The target was the DUF402 domain-containing protein from Beutenbergia cavernae.

Target sequence: MTMVRVRYTKYDGGAHWALDARLLGEDDAGTWVFMPRGTVQVRPGVSFEAAADAVGLFPHDQPWVAWFSTPVDALRPISHQTYVDVSTVPVWTADGREVTMVDLDLDVIAPFDGEPFVDDEDEFAEHRVRYGYPDDVVALAERSAEDVLAAVRTGAEPFGSAWRPWLDGALAR

Starting minibinder sequence: QTAPFVLVNLLLNIGDEKSIEAARAVARSPRGTKEEEIKEFRKLLKENGLSDEEIDELIEKLKD

Predicted structure:
């Protein structure tokens, strides 16, 4: 069982969310990991155990990370099938044991109950000033959120169905 | 991770009856700016019986 350290940073290099997940494999969309329910998610000052099982997709060359989750009744209606972090393109260490990306604040969320939407636009507006995001980084983040939102709404791959065999396969073991 | 998602997970991890009911209330609360959401979270946590100290500790964890 191969474990992967997933590590988000802030634009200035400061620590953000981190977790350890099981490596599942790779396809044309990217590298897939499994985060079982109970996985500790941590950032400075905050720690909690994940309430849902999820698979994560780290694209080969796209500036986002996607998580596809099982439902949790206590989290409805904010329980989501799909949660996409807009980020820099994920980068792997040479040994494949750690993946890192800079969090760029915007998220695309597809709840089980309701329409997909972009979240944290106010945080993005604040952080682009605080961290001094260059104009090309801002444009990339906004275009990525827009493109991901459209893809999620229409069920374009990998958001439509590519995640299903990864999640189902991980849950069956 | 959005603020309501973080807060609901923190409350579910505590796991007592008041925290579970608070988590349900937060999950159903309207989305908005972070400032608007924090104001509503404080109200909902208080209504569900959390102390001001418990509320302050939880809200502090939502600051990124």
């Amino acid at each position: 069982m191969t474990m992967v350290r997933v590590r988000y940073t802030k634009y200035d290099g400061g620590a953000h969310w981190a977790l350890d997940a099981r490596l599942l494999g790779e396809d044309d969309a990217g590298t897939w990991v499994f985060m079982p329910r109970g996985t500790v998610q941590v950032r400075p000052g905050v720690s909690f155990e994940a309430a849902a099982d999820a698979v994560g997709l780290f694209p080969h060359d796209q500036p986002w990370v996607a998580w596809f989750s099982t439902p949790v009744d206590a989290l409805r209606p904010i329980s989501h099938q799909t949660y996409v972090d807009v980020s820099t393109v994920p980068v792997w260490t040479a040994d494949g044991r750690e993946v890192t990306m800079v969090d760029l604040d915007l998220d695309v969320i597809a709840p089980f109950d309701g329409e997909p939407f972009v979240d944290d636009e106010d945080e993005f507006a604040e952080h682009r000033v605080r961290y001094g995001y260059p104009d090309d980084v801002v444009a990339l983040a906004e275009r990525s959120a827009e493109d991901v939102l459209a893809a999620v709404r229409t069920g374009a791959e990998p958001f439509g169905s590519a995640w299903r065999p990864w999640l189902d396969g991980a849950l069956a073991r | 991770q959005t603020a309501p998602f973080v807060l609901v997970n923190l409350l579910l991890n505590i796991g007592d009856e008041k925290s579970i009911e608070a988590a349900r209330a937060v999950a159903r609360s309207p989305r908005g700016t972070k400032e608007e959401e924090i104001k509503e979270f404080r109200k909902l946590l208080k209504e569900n019986g959390l102390s001001d100290e418990e509320i302050d500790e939880l809200i502090e964890k939502l600051k990124d």

All structures and binding effects here were computed, not measured, and may be mistaken.

## Candidate 1: Asn9

Changing binder asparagine 9 to glutamine, in helix 1, gave a predicted gain. Both residues lay against target Phe48 and hydrogen-bonded to the backbone of target Ala51. Nearby, binder Phe5 gained contact with target Phe48 and Tyr83, although the binder's first two residues lost some contact with that tyrosine. The longer amide may have kept its bond while letting the helix settle differently. This candidate became the running best.

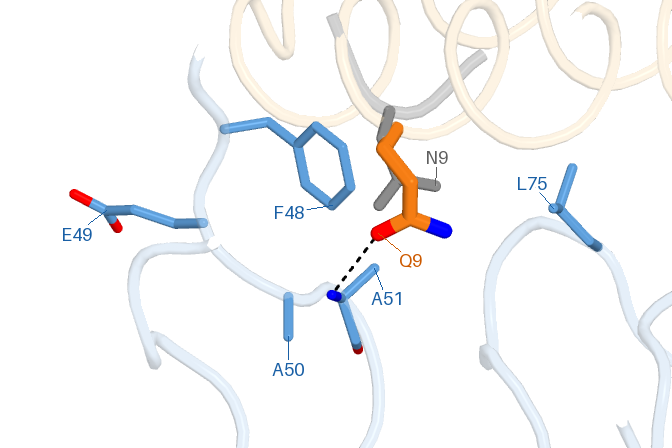
Asparagine 9 to glutamine near target Phe48 and Ala51, with the old side chain gray, the new one orange and target residues blue. Dashes in these pictures mark polar contacts in a single prediction; the description keeps to bonds found in a majority of the models.

## Candidate 2: Leu10, Ala23, Lys61

Leucine 10 to isoleucine, alanine 23 to arginine and lysine 61 to glutamate together ranked far worse, and no reliable pose emerged. In the running best, binder Leu10 and Lys61 touched target Val46, and Lys61 made a backbone hydrogen bond to target Arg43. Binder Ala23 only grazed target Leu75. Branching near the helix backbone, added bulk or reversed charge could each have contributed.

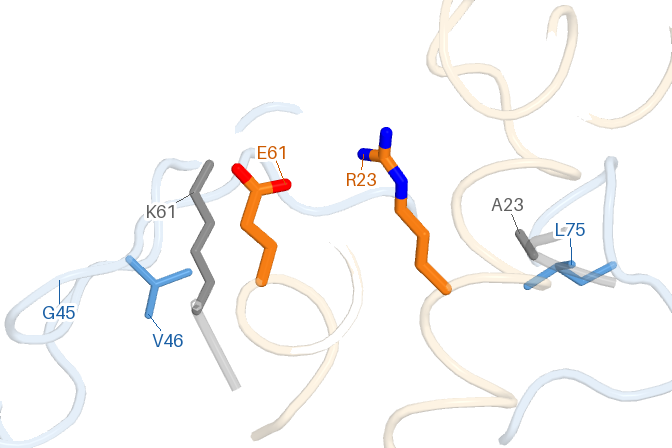
Lysine 61 to glutamate and alanine 23 to arginine, overlaid on the earlier pose near target Val46 and Leu75.

## Candidate 3: Gln9

Glutamine 9 to isoleucine brought a large predicted loss, and the binder could not be placed with confidence. An isoleucine side chain cannot reproduce the hydrogen bond to the backbone of target Ala51, which may have helped position helix 1.

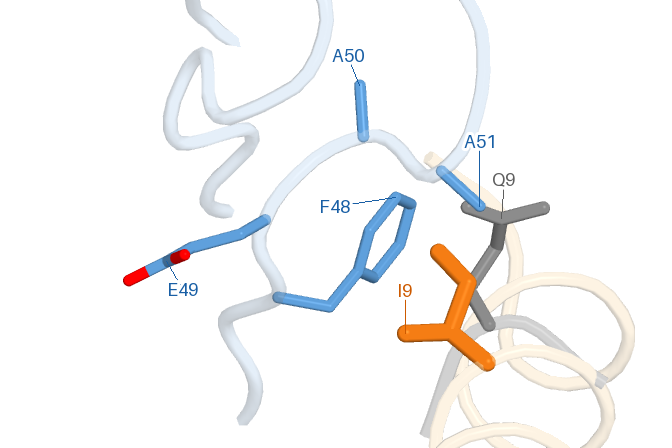
Glutamine 9 to isoleucine, overlaid on the earlier pose near target Phe48 and Ala51.

## Candidate 4: Leu10

With leucine 10 changed to phenylalanine in helix 1, predicted affinity was far lower. The ring kept the contact with target Val46 and also reached target Phe48. However, binder Phe5 traded target Phe48 and Tyr83 for Leu75 and Ile78, so the extra bulk may have disturbed the fit elsewhere along the helix.

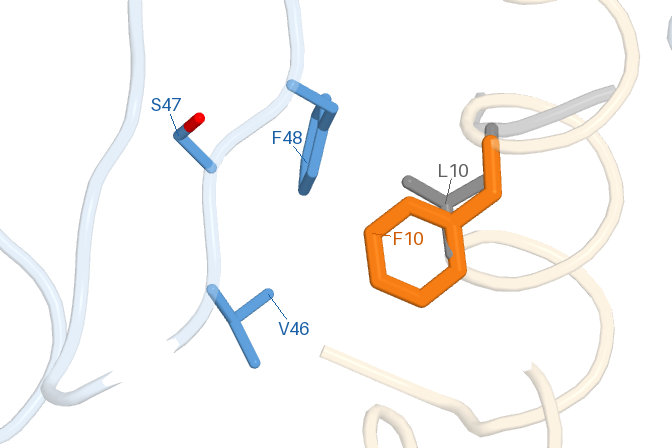
Leucine 10 to phenylalanine beside target Val46, Ser47 and Phe48.

## Candidate 5: Gly32

Glycine 32 to histidine, in a binder loop, ranked about the same. Either residue only skimmed target Asp122, suggesting a peripheral position. Binder Lys34 gained a salt bridge to target Glu126 without evident benefit, and the edit was not kept.

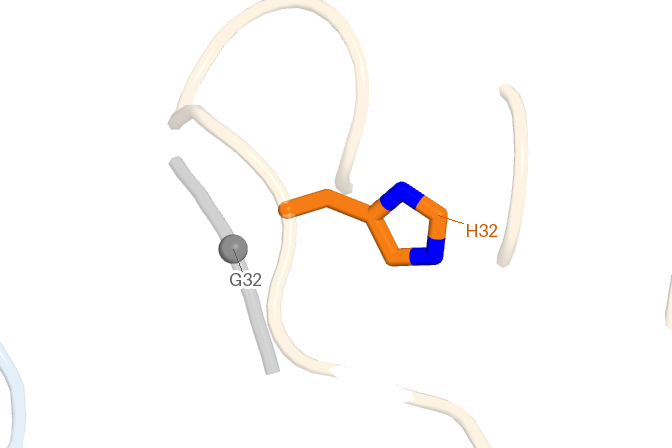
Glycine 32 to histidine, with no target residue close enough to draw.

## Candidate 6: Thr2, Gln9, Arg24

Combining threonine 2 to asparagine, glutamine 9 to tryptophan and arginine 24 to tryptophan produced a large predicted loss and left the pose uncertain. The original residues had hydrogen-bonded to target Tyr83, Ala51 and Ala74, respectively. Two bulky indoles in place of flexible polar side chains may have fitted poorly, though no edit was isolated.

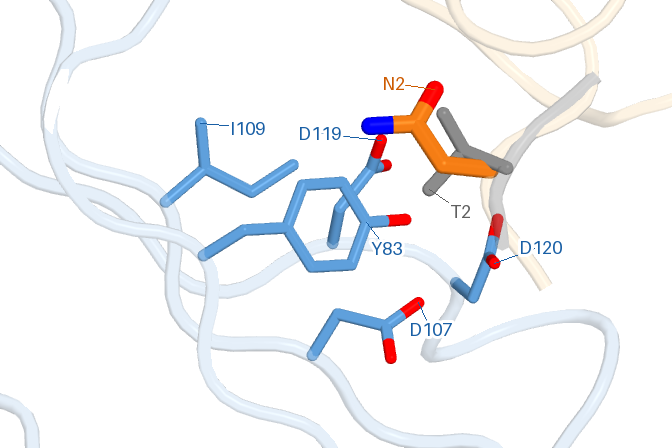
Threonine 2 to asparagine, overlaid on the earlier pose near target Tyr83, Asp119 and Asp120.

## Candidate 7: Ala27

Alanine 27 to phenylalanine, in helix 2, ranked far worse, with no dependable binding geometry. The alanine's methyl group had rested against target Ile78, and there was probably too little room for a ring.

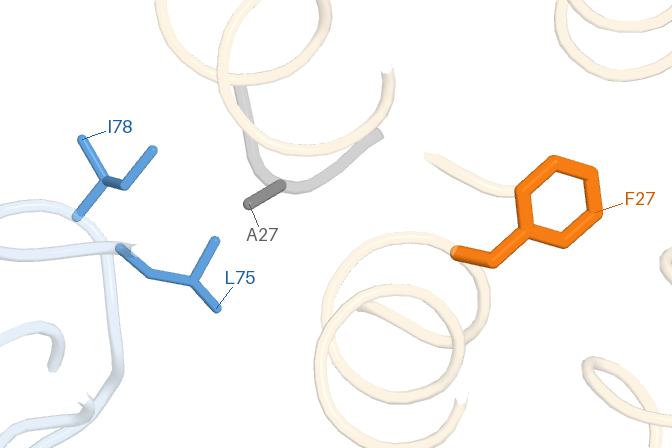
Alanine 27 to phenylalanine, overlaid on the earlier pose near target Leu75 and Ile78.

## Candidate 8: Leu12

Predicted affinity was lower after leucine 12 to phenylalanine in helix 1. Both side chains met target Leu75, so the ring added no partner of its own. Meanwhile binder Phe5 lost target Phe48 and Tyr83, and binder Arg28 lost target Ile78. Leucine's shape seemed to suit the surrounding packing better.

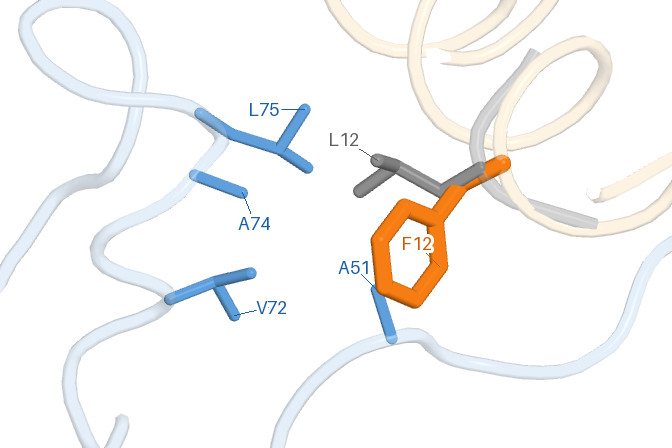
Leucine 12 to phenylalanine beside target Ala51, Ala74 and Leu75.

## Candidate 9: Lys34

Lysine 34 to asparagine, in helix 3, caused a large predicted loss. The backbone hydrogen bond to target Asp122 survived, but the salt bridge to target Glu123 disappeared. A short, neutral amide probably could not complement this acidic patch as the long, positive lysine had.

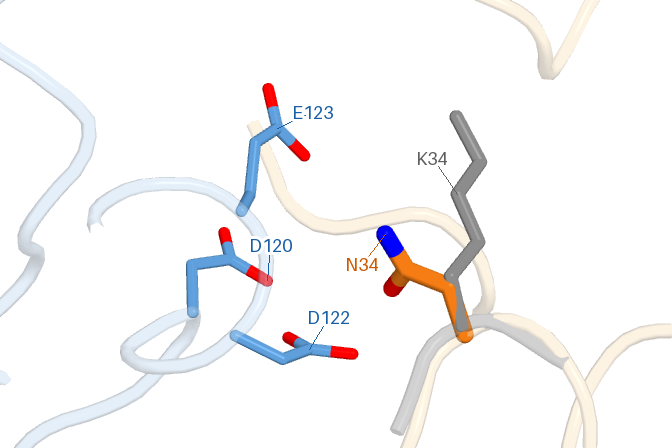
Lysine 34 to asparagine beside target Asp120, Asp122 and Glu123.

## Candidate 10: Gln9

Glutamine 9 to tyrosine ranked far worse. The ring touched target Phe48, Ala51 and Leu75, but the hydrogen bond to the Ala51 backbone was gone. Binder Phe5 and Val6 also parted from target Phe48. Wider contact at this position apparently did not repay the lost bond and disturbed neighbours.

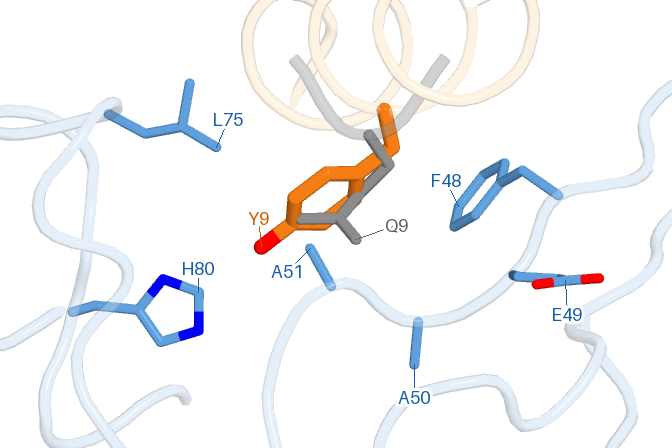
Glutamine 9 to tyrosine among target Phe48, Ala51, Leu75 and His80.

## Candidate 11: Phe5

A large predicted loss followed phenylalanine 5 to methionine in helix 1. The ring had nestled among target Phe48, His80 and Tyr83, whereas methionine met Phe48 and Ile78. The pose shifted, and binder Thr2 lost its contacts with target Tyr83, Asp119 and Asp120. A flat, rigid ring likely suited this aromatic cluster better than a flexible chain.

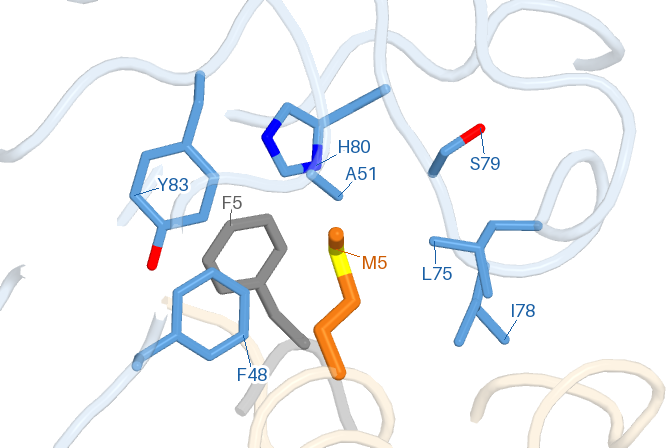
Phenylalanine 5 to methionine among target Phe48, Ile78, His80 and Tyr83.

## Candidate 12: Thr2, Ala23, Lys34

With threonine 2 to phenylalanine, alanine 23 to isoleucine and lysine 34 to glutamate, predicted affinity was far lower and no trustworthy pose was found. Glutamate would be expected to repel target Glu123, the lysine's former partner. A nonpolar ring might also sit poorly where threonine had met target Asp119 and Asp120. The three effects could not be separated.

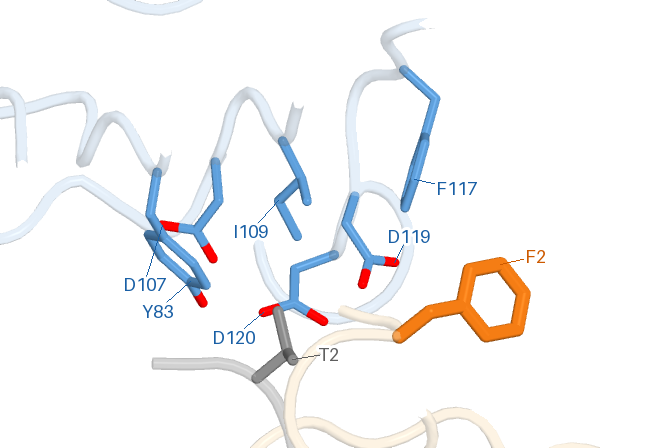
Threonine 2 to phenylalanine, overlaid on the earlier pose near target Tyr83, Asp119 and Asp120.

## Candidate 13: Gln9

Changing glutamine 9 to lysine ranked far worse. Lysine still lay along target Phe48 but made no hydrogen bond to the backbone of target Ala51. Length and polarity alone therefore seemed insufficient, pointing to a role for the neutral amide.

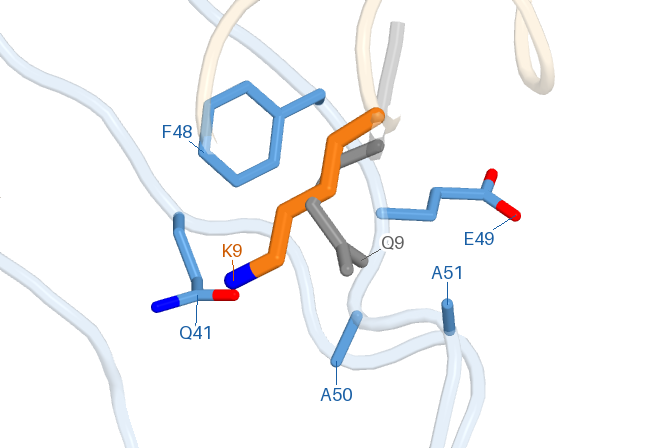
Glutamine 9 to lysine near target Gln41, Phe48 and Ala51.

## Candidate 14: Val6, Ala23, Arg24

Valine 6 to threonine, alanine 23 to valine and arginine 24 to asparagine gave a large predicted loss, leaving the binder's placement in doubt. Threonine would bring a hydroxyl to where valine had met the rings of target Trp17 and Phe48. Asparagine might be too short to keep arginine's bond to the backbone of target Ala74. Neither explanation was tested alone.

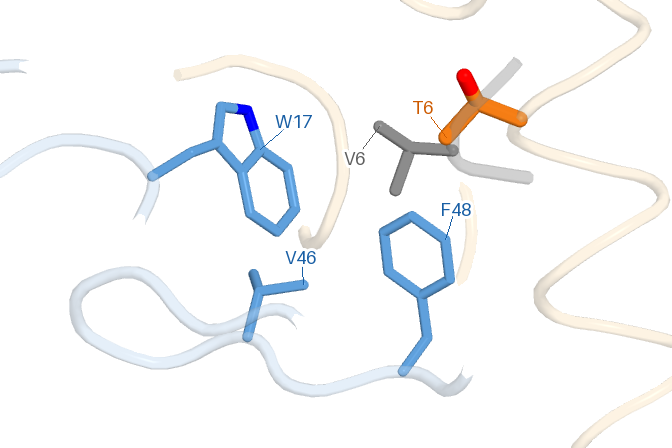
Valine 6 to threonine near target Trp17, Val46 and Phe48.

## Candidate 15: Arg24, Arg31, Lys61

The candidate carrying arginine 24 to valine, arginine 31 to tyrosine and lysine 61 to leucine ranked worse. Valine lost the hydrogen bond to the backbone of target Ala74. Tyrosine touched target Ile109, Phe117 and Asp119 but gave up the salt bridge to that aspartate. Leucine preserved the contacts with target Arg43 and Val46, making the two lost polar interactions plausible causes.

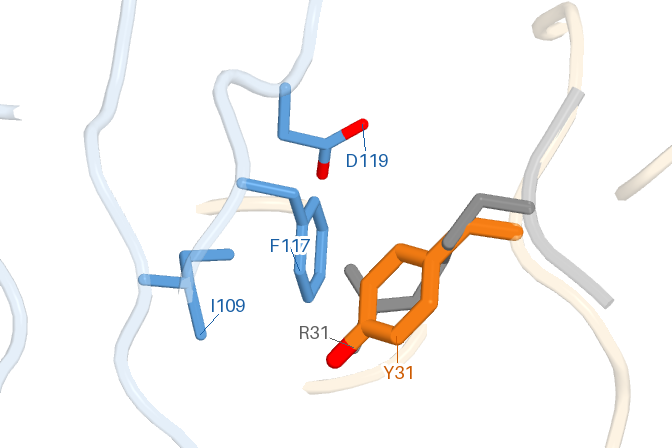
Arginine 31 to tyrosine beside target Ile109, Phe117 and Asp119.

## Candidate 16: Gln1, Thr2, Leu50

Predicted affinity was higher with glutamine 1 to methionine, threonine 2 to serine and leucine 50 to phenylalanine. Methionine gave up a hydrogen bond to target Gln41 but lay across Trp17, Gln41 and Phe48, a largely aromatic surface suited to a nonpolar chain. Serine lost the contacts with target Asp119 and Asp120, kept the backbone bond to target Tyr83 and added a side-chain bond to it. Binder position 50 had no persistent target contact before or after.

The contacts pointed toward the N-terminal edits, but no variant isolated them. All three joined Gln9 in the new running best.

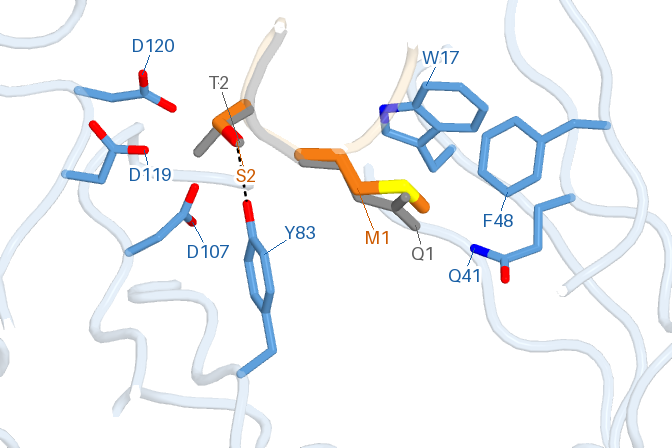
Glutamine 1 to methionine and threonine 2 to serine near target Trp17, Gln41, Phe48 and Tyr83.

## Candidate 17: Gln9

Glutamine 9 to proline gave a predicted loss against the new running best. Contact with target Phe48 remained, while the bond to the backbone of target Ala51 was again missing. Proline also tends to strain helices, and the contacts did not clearly explain why this loss was milder than the earlier ones here.

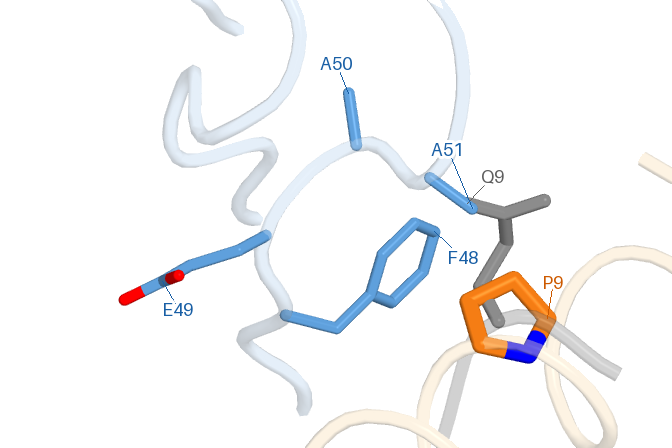
Glutamine 9 to proline beside target Phe48 and Ala51.

## Candidate 18: Ala23, Arg31, Lys34

Together, alanine 23 to glutamate, arginine 31 to tyrosine and lysine 34 to glutamate ranked worse. Binder Glu23 reached target Arg76, and binder Tyr31 hydrogen-bonded to target His80. However, the salt bridges to target Asp119 and Glu123 were lost, and binder Glu34 sat near the like charges of target Asp122 and Glu126. Poorer charge matching probably outweighed the new contacts.

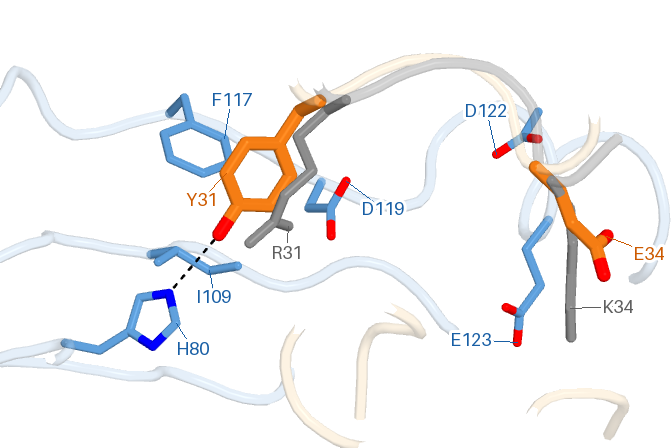
Arginine 31 to tyrosine and lysine 34 to glutamate near target His80, Asp119, Asp122 and Glu123.

## Candidate 19: Arg24, Lys61, Leu62

Arginine 24 to glycine, lysine 61 to arginine and leucine 62 to phenylalanine lowered predicted affinity. Glycine removed the bond to the backbone of target Ala74 and may have loosened helix 2. The two edited helix 4 positions kept their contacts, although binder Lys63 lost its backbone bond to target Arg43. Each edit's share remained unresolved.

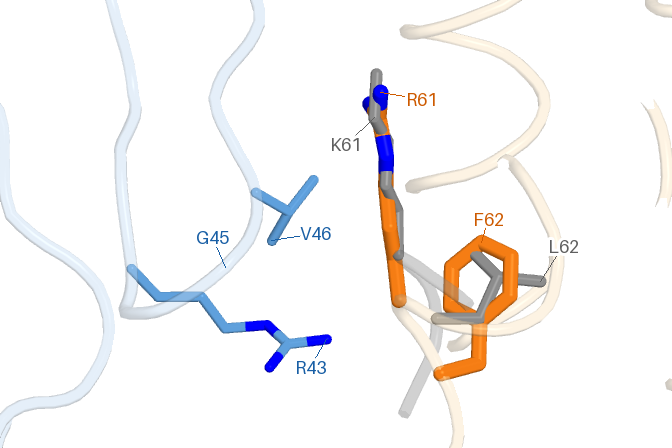
Lysine 61 to arginine and leucine 62 to phenylalanine near target Arg43 and Val46.

## The overall best

Candidate 16 was the best overall, ranking far better than the start with a confidently predicted interface. It carried glutamine 1 to methionine, threonine 2 to serine, asparagine 9 to glutamine and leucine 50 to phenylalanine.

Final sequence: MSAPFVLVQLLLNIGDEKSIEAARAVARSPRGTKEEEIKEFRKLLKENGFSDEEIDELIEKLKD

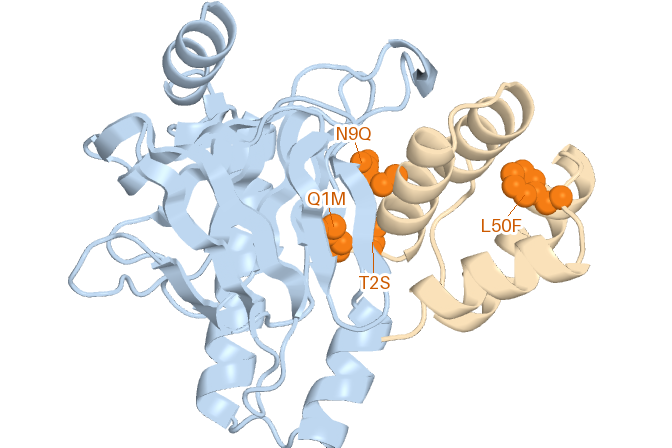
The final complex, with the target pale blue, the binder pale orange and side chains that differ from the start as orange spheres.

## What the predictions favored

Along binder helix 1, the predictions favored an aromatic ring at position 5 against target His80 and Tyr83, and an amide at position 9, preferably glutamine, bonded to the backbone of target Ala51. Leucine was preferred to phenylalanine at positions 10 and 12, facing target Val46 and Leu75. Elsewhere, they favored a small residue at position 27 beside target Ile78 and a positive lysine at position 34 for target Glu123.

Evidence from combined edits was less direct. It supported binder Met1 and a nonpolar Val6 against target Trp17 and Phe48, and Ser2 bonded to target Tyr83. It also supported keeping binder Arg24 for the backbone of target Ala74 and Arg31 for target Asp119.

The predictions argued against enlarging side chains that already fitted, trading the position 9 hydrogen bond for more nonpolar contact, and removing or reversing positive charge opposite the target's acidic patch.